# Shaping a minibinder against a MADS-box protein

An arginine on one helix of the target, a MADS-box domain-containing protein from flowering plants (Mesangiospermae), met the starting 74-residue minibinder through its charge, through hydrogen bonds and by lying against an aromatic ring. All structures and outcomes here came from computational prediction, and none was measured in an experiment.

Target sequence: MARGKVQMRRIENPVHRQVTFCKRRMGLLKKAKELSVLCDADIGVIVFSPHGKIYELATNGNMEGLIERYKCNLPEAQVESTEQNIPMMQLMSREIEMLKNKEGILKAANDILQERK

Starting binder: PPPRLIEELVYGDEDDGSIRINVFQNENGDIEVTFESDDSPAEIEEHGNSALIIFRDLLTDAEVIIFIFAPPPN

Here is the predicted structure of the unmutated complex.
């Protein structure tokens, strides 16, 4: 029954909302670490707070590397170039450099989704 | 044969608007992800042994991106 629970409304009390966010963030990051160990998985988590802060965890210590691995798994994202399109190779190199920044991590993830469209 | 449950990623408390992300790996090593929430939208992309999950927490307005890479199927 979705109606009684479907009202996933924003918590109105800002203090309660912040406490809930902190608890959920810490819980997710803890589970990601546990999953990584239990299943020998590499996991990256990026959390954007309602206040605009960015929290991240890469269980192997290299968030930029995790994003790059994901992009390389896409057929069109593999490091291939058309001989006719040198600007495309430059765009990929620039995107990799942006992954070294926190803001670049967000853009890279969004670009992966846009390339699927 | 059923996919092996790797683990459940829980965002939030168990019964109070929690978001549950179940991660399975089948015998081929492919990742399968299910997203358990009544109201929170999610985008899930599975590609071989990897997955991308993007969702917004409607209770707090947080936005979350998760990358998962399972070990190779060897």
């Amino acid at each position: 029954m979705a109606r009684g629970k479907v009202q996933m409304r924003r918590i109105e009390n800002p203090v309660h909302r912040q406490v809930t966010f902190c608890k959920r963030r810490m819980g997710l990051l803890k589970k990601a670490k546990e999953l990584s160990v239990l299943c020998d998985a590499d996991i990256g988590v990026i959390v954007f707070s309602p206040h605009g802060k960015i929290y991240e965890l890469a269980t192997n210590g290299n968030m930029e590397g995790l994003i790059e691995r994901y992009k390389c798994n896409l057929p069109e994202a593999q490091v291939e170039s058309t001989e006719q399109n040198i600007p495309m190779m430059q765009l990929m190199s620039r995107e990799i450099e942006m992954l070294k920044n926190k803001e670049g991590i967000l853009k890279a993830a969004n670009d992966i989704l846009q390339e699927r469209k | 044969p059923p996919p092996r449950l790797i683990e459940e990623l829980v965002y939030g408390d168990e019964d109070d608007g929690s978001i549950r992300i179940n991660v399975f790996q089948n015998e081929n090593g492919d990742i399968e992800v299910t997203f358990e929430s009544d109201d929170s939208p999610a985008e899930i992309e599975e590609h071989g042994n990897s997955a991308l999950i993007i969702f917004r927490d409607l209770l707090t307005d947080a936005e979350v991106i998760i990358f998962i890479f399972a070990p190779p199927p060897n």

That arginine, Arg24, engaged the binder's Tyr11, Asp16, Gly17 and Asp57. Nearby, the binder's sixth strand paired with the target strand running from Asp42 to Phe48. Each candidate was made from, and compared with, the best design so far, called the incumbent.

## Around the target's Arg24, Ile11 and Arg116

D16E was predicted to be neutral and was not kept. The binder's loop residue Asp16 made a backbone hydrogen bond to the target's Arg24, and glutamate did the same, keeping the negative charge on a longer side chain.

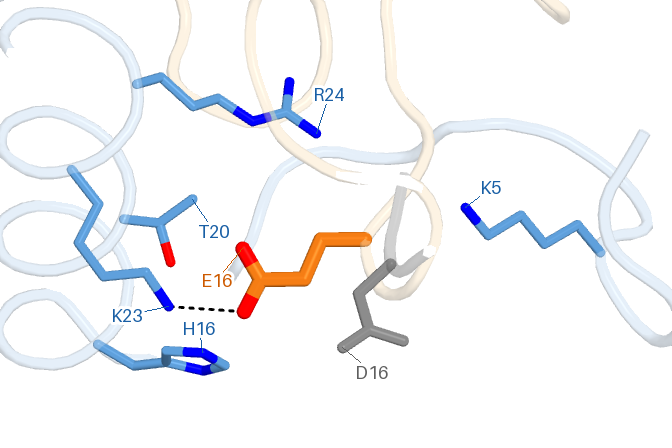
D16E near the target's Lys23 and Arg24, with the old side chain gray, the new one orange and target residues blue. In every panel, a dashed line is a polar contact in that particular model; a bond that most other predictions lack is treated as absent in the text.

E43R also came out neutral in the prediction. On the binder's fourth strand, Glu43 had no lasting partner, whereas arginine lay against the target's Arg116. Repulsion between the positive charges may have offset the added packing.

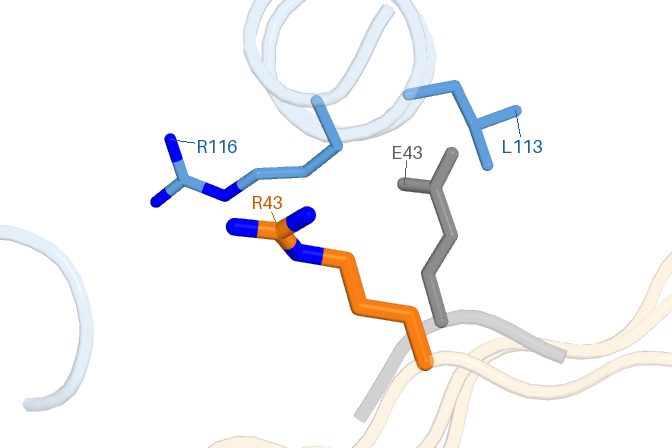
E43R with the target's Leu113 and Arg116.

L59M brought no predicted change. The binder's loop residue Leu59 touched the target's Met8 and Ile11 and shared a backbone hydrogen bond with Ile11. Flexible methionine preserved all this and reached Arg9, while binder Ile65 shifted from the target's Ala109 to Ile105.

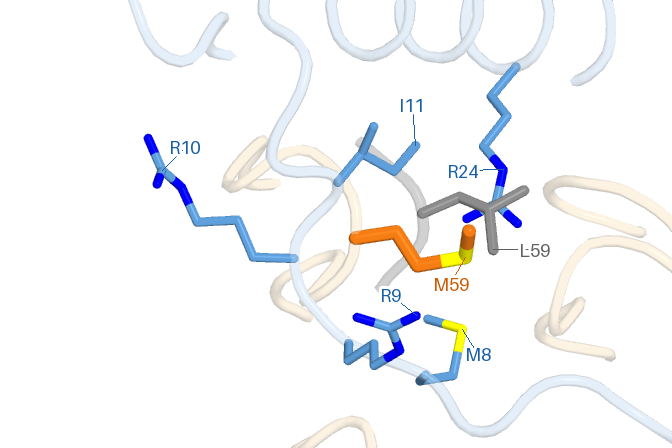
L59M beside the target's Met8, Arg9 and Ile11.

The combination G17Y/S18T/F67V was predicted to be neutral. In the binder's loop, Tyr17 kept the backbone bond to the target's Arg24 and added packing against it and Met8, while Thr18 lost serine's faint contact with Arg24. On the sixth strand, the smaller Val67 retained the bond to the target's Gly44 and contact with Tyr70, but no longer rested on Gly44 or Ile67. Binder Asp16 also lost its bond to Arg24. Gains and losses may have cancelled, and none of these mutations was kept.

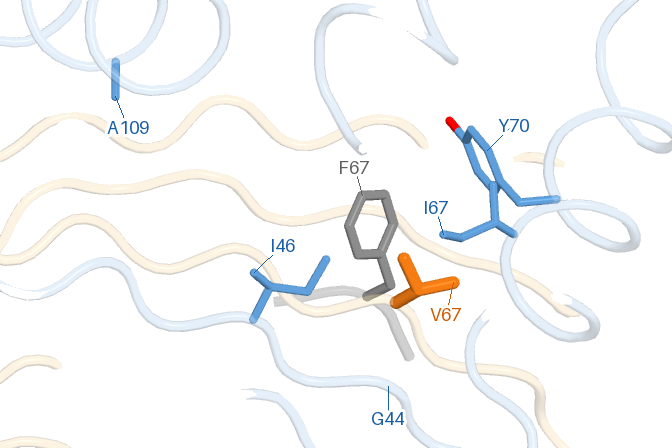
F67V among the target's Gly44, Ile67 and Tyr70.

L59Y gave neither a predicted gain nor a loss. Tyrosine maintained the packing and backbone bond with the target's Ile11 but exchanged Met8 for Arg9, and binder Thr60 lost touch with the target's Arg17. The loop evidently had room for a ring without profiting from it.

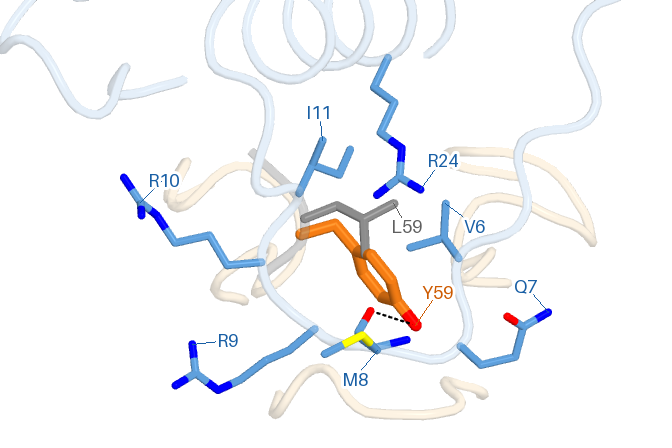
L59Y with the target's Met8, Arg9 and Ile11.

For D38E, the prediction was neutral. The binder's Asp38 sat in a loop with no stable target contact, and the longer glutamate only grazed the target's Lys5, probably too loosely for the opposite charges to matter.

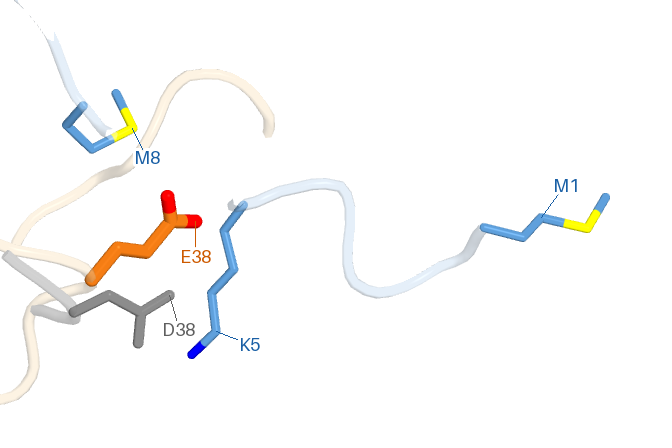
D38E near the target's Met1, Lys5 and Met8.

The charge reversal E45K was predicted to be neutral, so the starting design remained the incumbent. Glu45, on the binder's fourth strand, had a hydrogen bond to the target's Tyr70 and a salt bridge with Arg116. Lysine gave these up and merely brushed Tyr70 and Glu115. The polar links may have been worth little, as often happens where water competes for them.

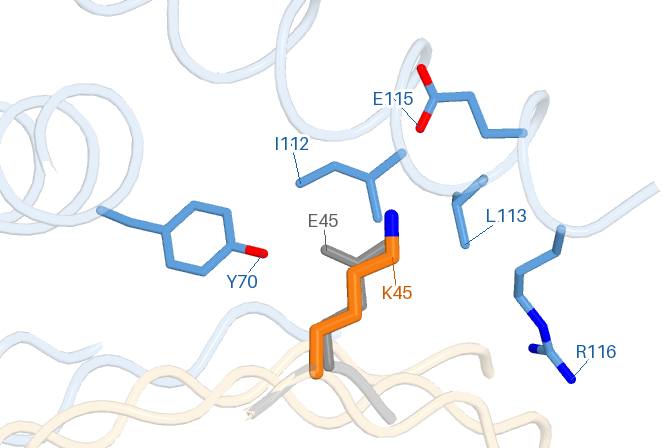
E45K with the target's Tyr70, Glu115 and Arg116.

## The target's Leu35 patch and the interface rim

E7F was predicted to be beneficial, and this candidate became the incumbent. On the binder's first strand, Glu7 had leaned on the target's Leu35. Phenylalanine kept that contact and extended to Cys39 and Ile43. These side chains form a nonpolar patch where helix meets strand, and a ring probably covered it better while avoiding the cost of stripping water from a carboxylate.

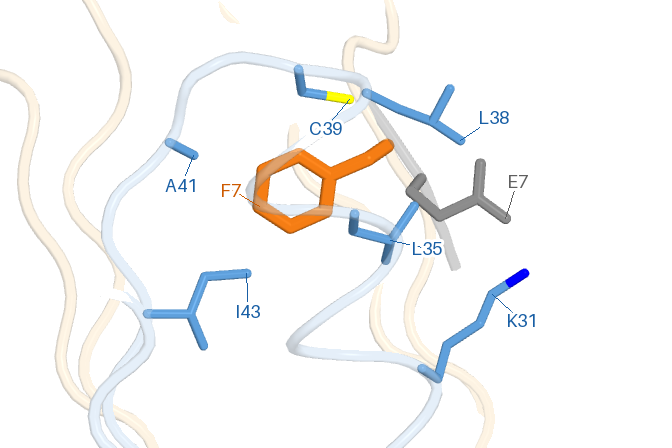
E7F against the target's Leu35, Cys39 and Ile43.

P1G/S18E/E43R produced a predicted gain and was carried forward with Phe7. Binder position 1 had no regular partner before or after, and Glu18 lost serine's slight touch on the target's Arg24. In the incumbent's model, binder Glu43 had formed a salt bridge with the target's Arg116, but Arg43 held no persistent contact. Elsewhere, binder Phe7 reached the target's Ala41, and binder Leu58 left Met8. These contacts did not clearly explain the gain, and no single mutation could be credited.

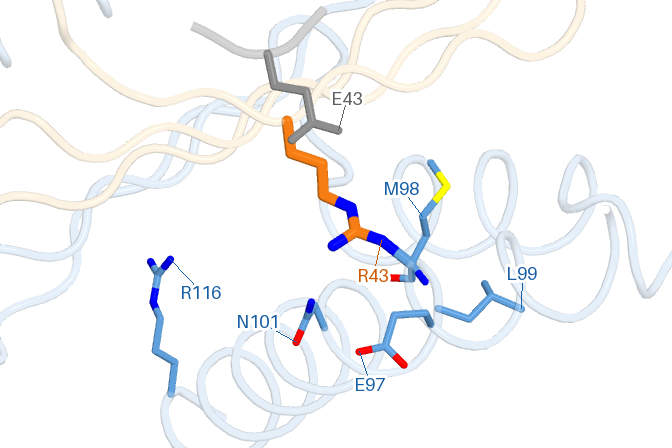
E43R with the target's Glu97, Met98, Leu99, Asn101 and Arg116.

## The binder's sixth strand and surrounding loops

L59V was neutral in the prediction and was set aside. By now the binder's Leu59 lay against the target's Ile11 and Arg24. Valine kept both, along with the backbone bond to Ile11, and added Met8, while binder Leu9 lost the target's Ala32. As with methionine and tyrosine, the backbone bond seemed to matter more than side-chain shape.

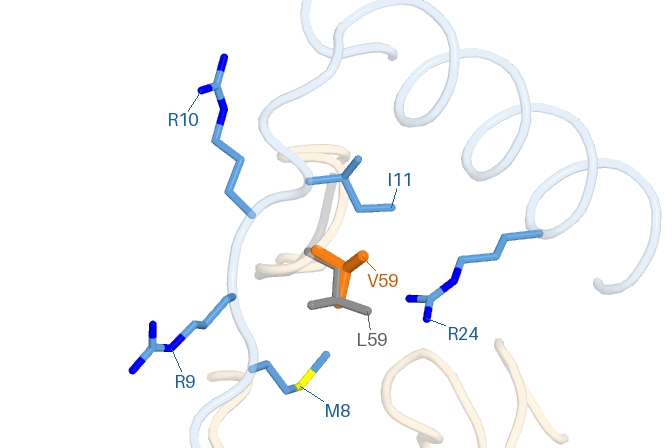
L59V beside the target's Met8, Ile11 and Arg24.

D61T/E63D/I65Q caused a large predicted loss and was rejected. All three mutations lay on the binder's sixth strand. Asp61 had formed a salt bridge with the target's Arg10, whereas Thr61 only skimmed Pro50. Asp63 preserved the backbone bond and packing with the target's Phe48. Gln65 stayed bonded to Ile46 and against Phe48, adding packing and a hydrogen bond with the target's Ala109.

Farther off, the binder's Phe7, Leu9 and Ile66 lost contact with the target's Ala41, Ala32 and Leu28, respectively. Since strand pairing survived, plausible causes included the missing salt bridge and a polar amide in nonpolar surroundings, though the mutations were never tested separately.

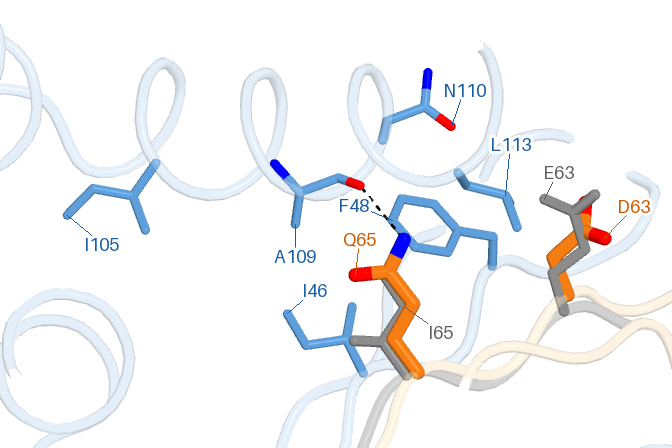
I65Q and E63D with the target's Ile46, Phe48 and Ala109.

D39N was predicted to be neutral. Replacing the acid with an amide turned this binder loop's glancing contact with the target's Met8 into closer packing, but that did not displace the incumbent.

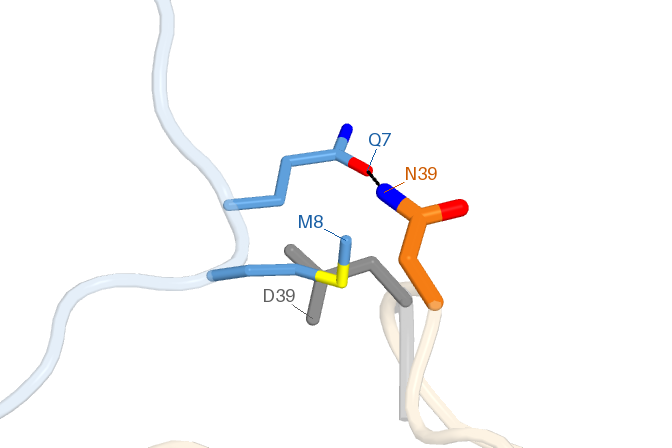
D39N near the target's Gln7 and Met8, with the old binder laid onto the new pose.

S50L/I54V/A62I was predicted to be deleterious, and the incumbent stayed. On the binder's fifth strand, Leu50 traded serine's hydrogen bond to the target's Asn73 for packing against Tyr70, and Val54 lightly touched Ile112 and Leu113 where isoleucine had lacked a firm contact. On the sixth strand, Ile62 kept alanine's contact with the target's Phe21 and spread to Phe48 and Pro50.

Binder Arg43 gained a salt bridge with the target's Glu115, but binder Gly17 lost its bond to Arg24, among other shifts. Lost hydrogen bonds or crowding at position 62 might have outweighed the new contacts, although the blame could not be assigned to one mutation.

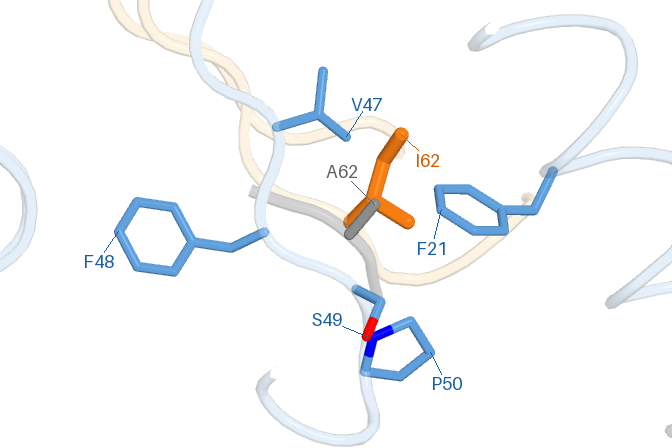
A62I among the target's Phe21, Phe48 and Pro50.

## The binder's outer positions and the target's Met8 loop

E32R made no predicted difference. Neither glutamate nor arginine engaged the target from this spot on the binder's third strand, so the reversed charge presumably had little to act on.

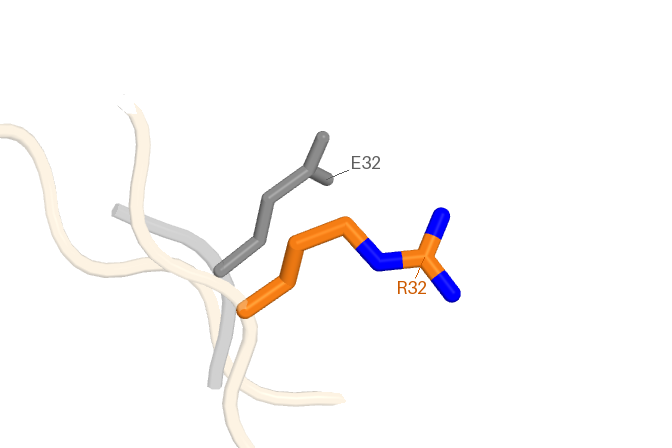
E32R, with no target residue close enough to be drawn.

D38E, tried again on the current incumbent, was once more predicted to be neutral. As before, the extra length took this binder loop residue from no settled contact to a marginal one with the target's Lys5.

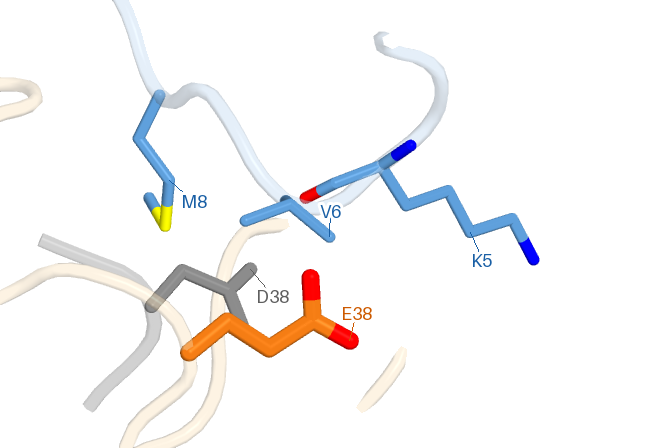
D38E near the target's Lys5, Val6 and Met8.

S50Q/L58P/L59V yielded no predicted change and was not adopted. Binder Gln50 lay against the target's Tyr70 and Asn73 in place of serine's hydrogen bond to Asn73, suggesting that this bond was replaceable. The binder's Pro58 and Val59 kept their backbone bonds to the target's Arg10 and Ile11, and both picked up Met8. Binder Asp13 gained a salt bridge with Arg24, but the binder's Phe7, Leu9 and Ile66 lost some packing, perhaps balancing the additions.

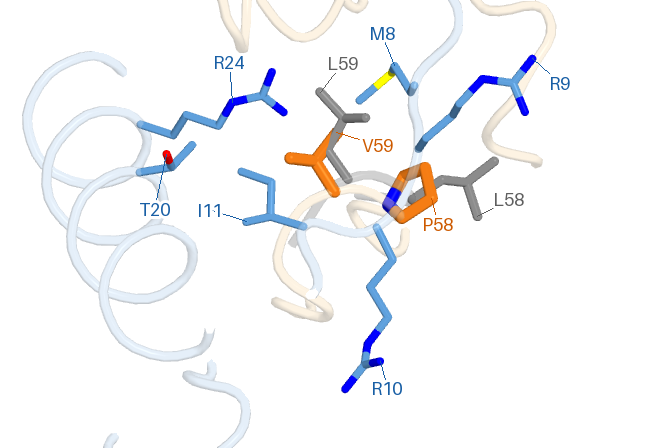
L59V and L58P with the target's Met8, Arg10, Ile11 and Arg24.

R43K was predicted to be neutral, leaving arginine in place. Both side chains put a positive charge on the binder's fourth strand, and neither had a consistent partner on the target.

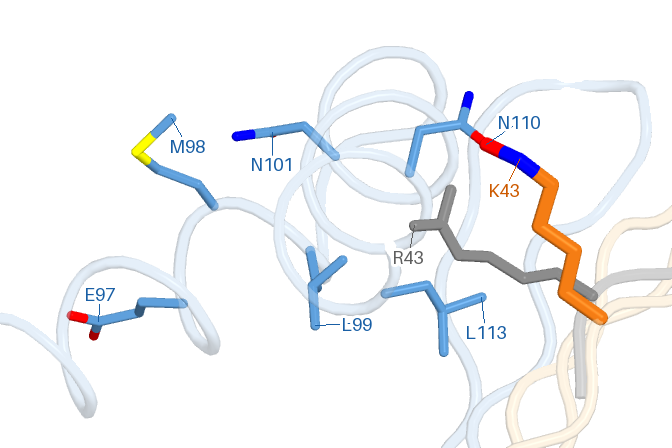
R43K with the target's Glu97, Asn101, Asn110 and Leu113.

## The interface as a whole

The best design carried P1G/E7F/S18E/E43R, a large predicted gain over the start, and its interface was modelled with confidence.

Final binder: GPPRLIFELVYGDEDDGEIRINVFQNENGDIEVTFESDDSPARIEEHGNSALIIFRDLLTDAEVIIFIFAPPPN

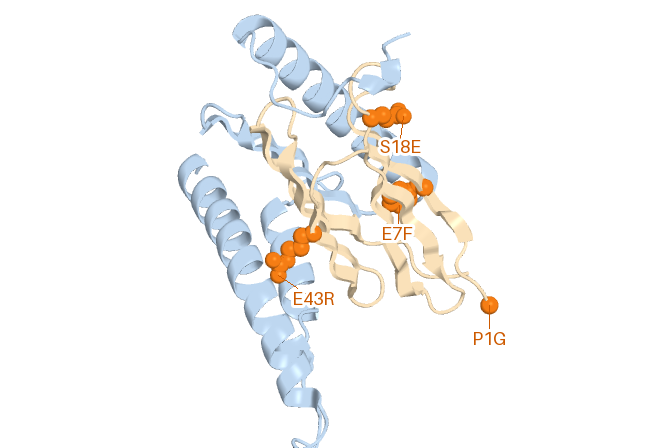
The final complex, with the target pale blue, the binder pale orange and side chains that differ from the start as orange spheres.

The predictions favored a large hydrophobic side chain at binder position 7, where phenylalanine covered the target's Leu35, Cys39, Ala41 and Ile43. E7F was the only mutation predicted to help on its own. At the center of the interface, binder residues 63, 65, 67 and 69 paired through their backbones with the target strand, with nonpolar Ile65 against the target's Phe48 and aromatic Phe67 and Phe69 against its Tyr70.

Around that core, the favored design kept acids at binder positions 57 and 61 for the target's Arg24 and Arg10, a small residue at 62 beside Phe21, and a polar one at 50 beside Asn73. Position 59 accepted varied hydrophobic shapes, and single charge changes at the rim made little difference. The predictions argued against removing the acid at 61 while shortening 63 and making 65 polar, and against bulkier hydrophobic residues at 50 and 62 alongside valine at 54, though both warnings rested on combined mutations.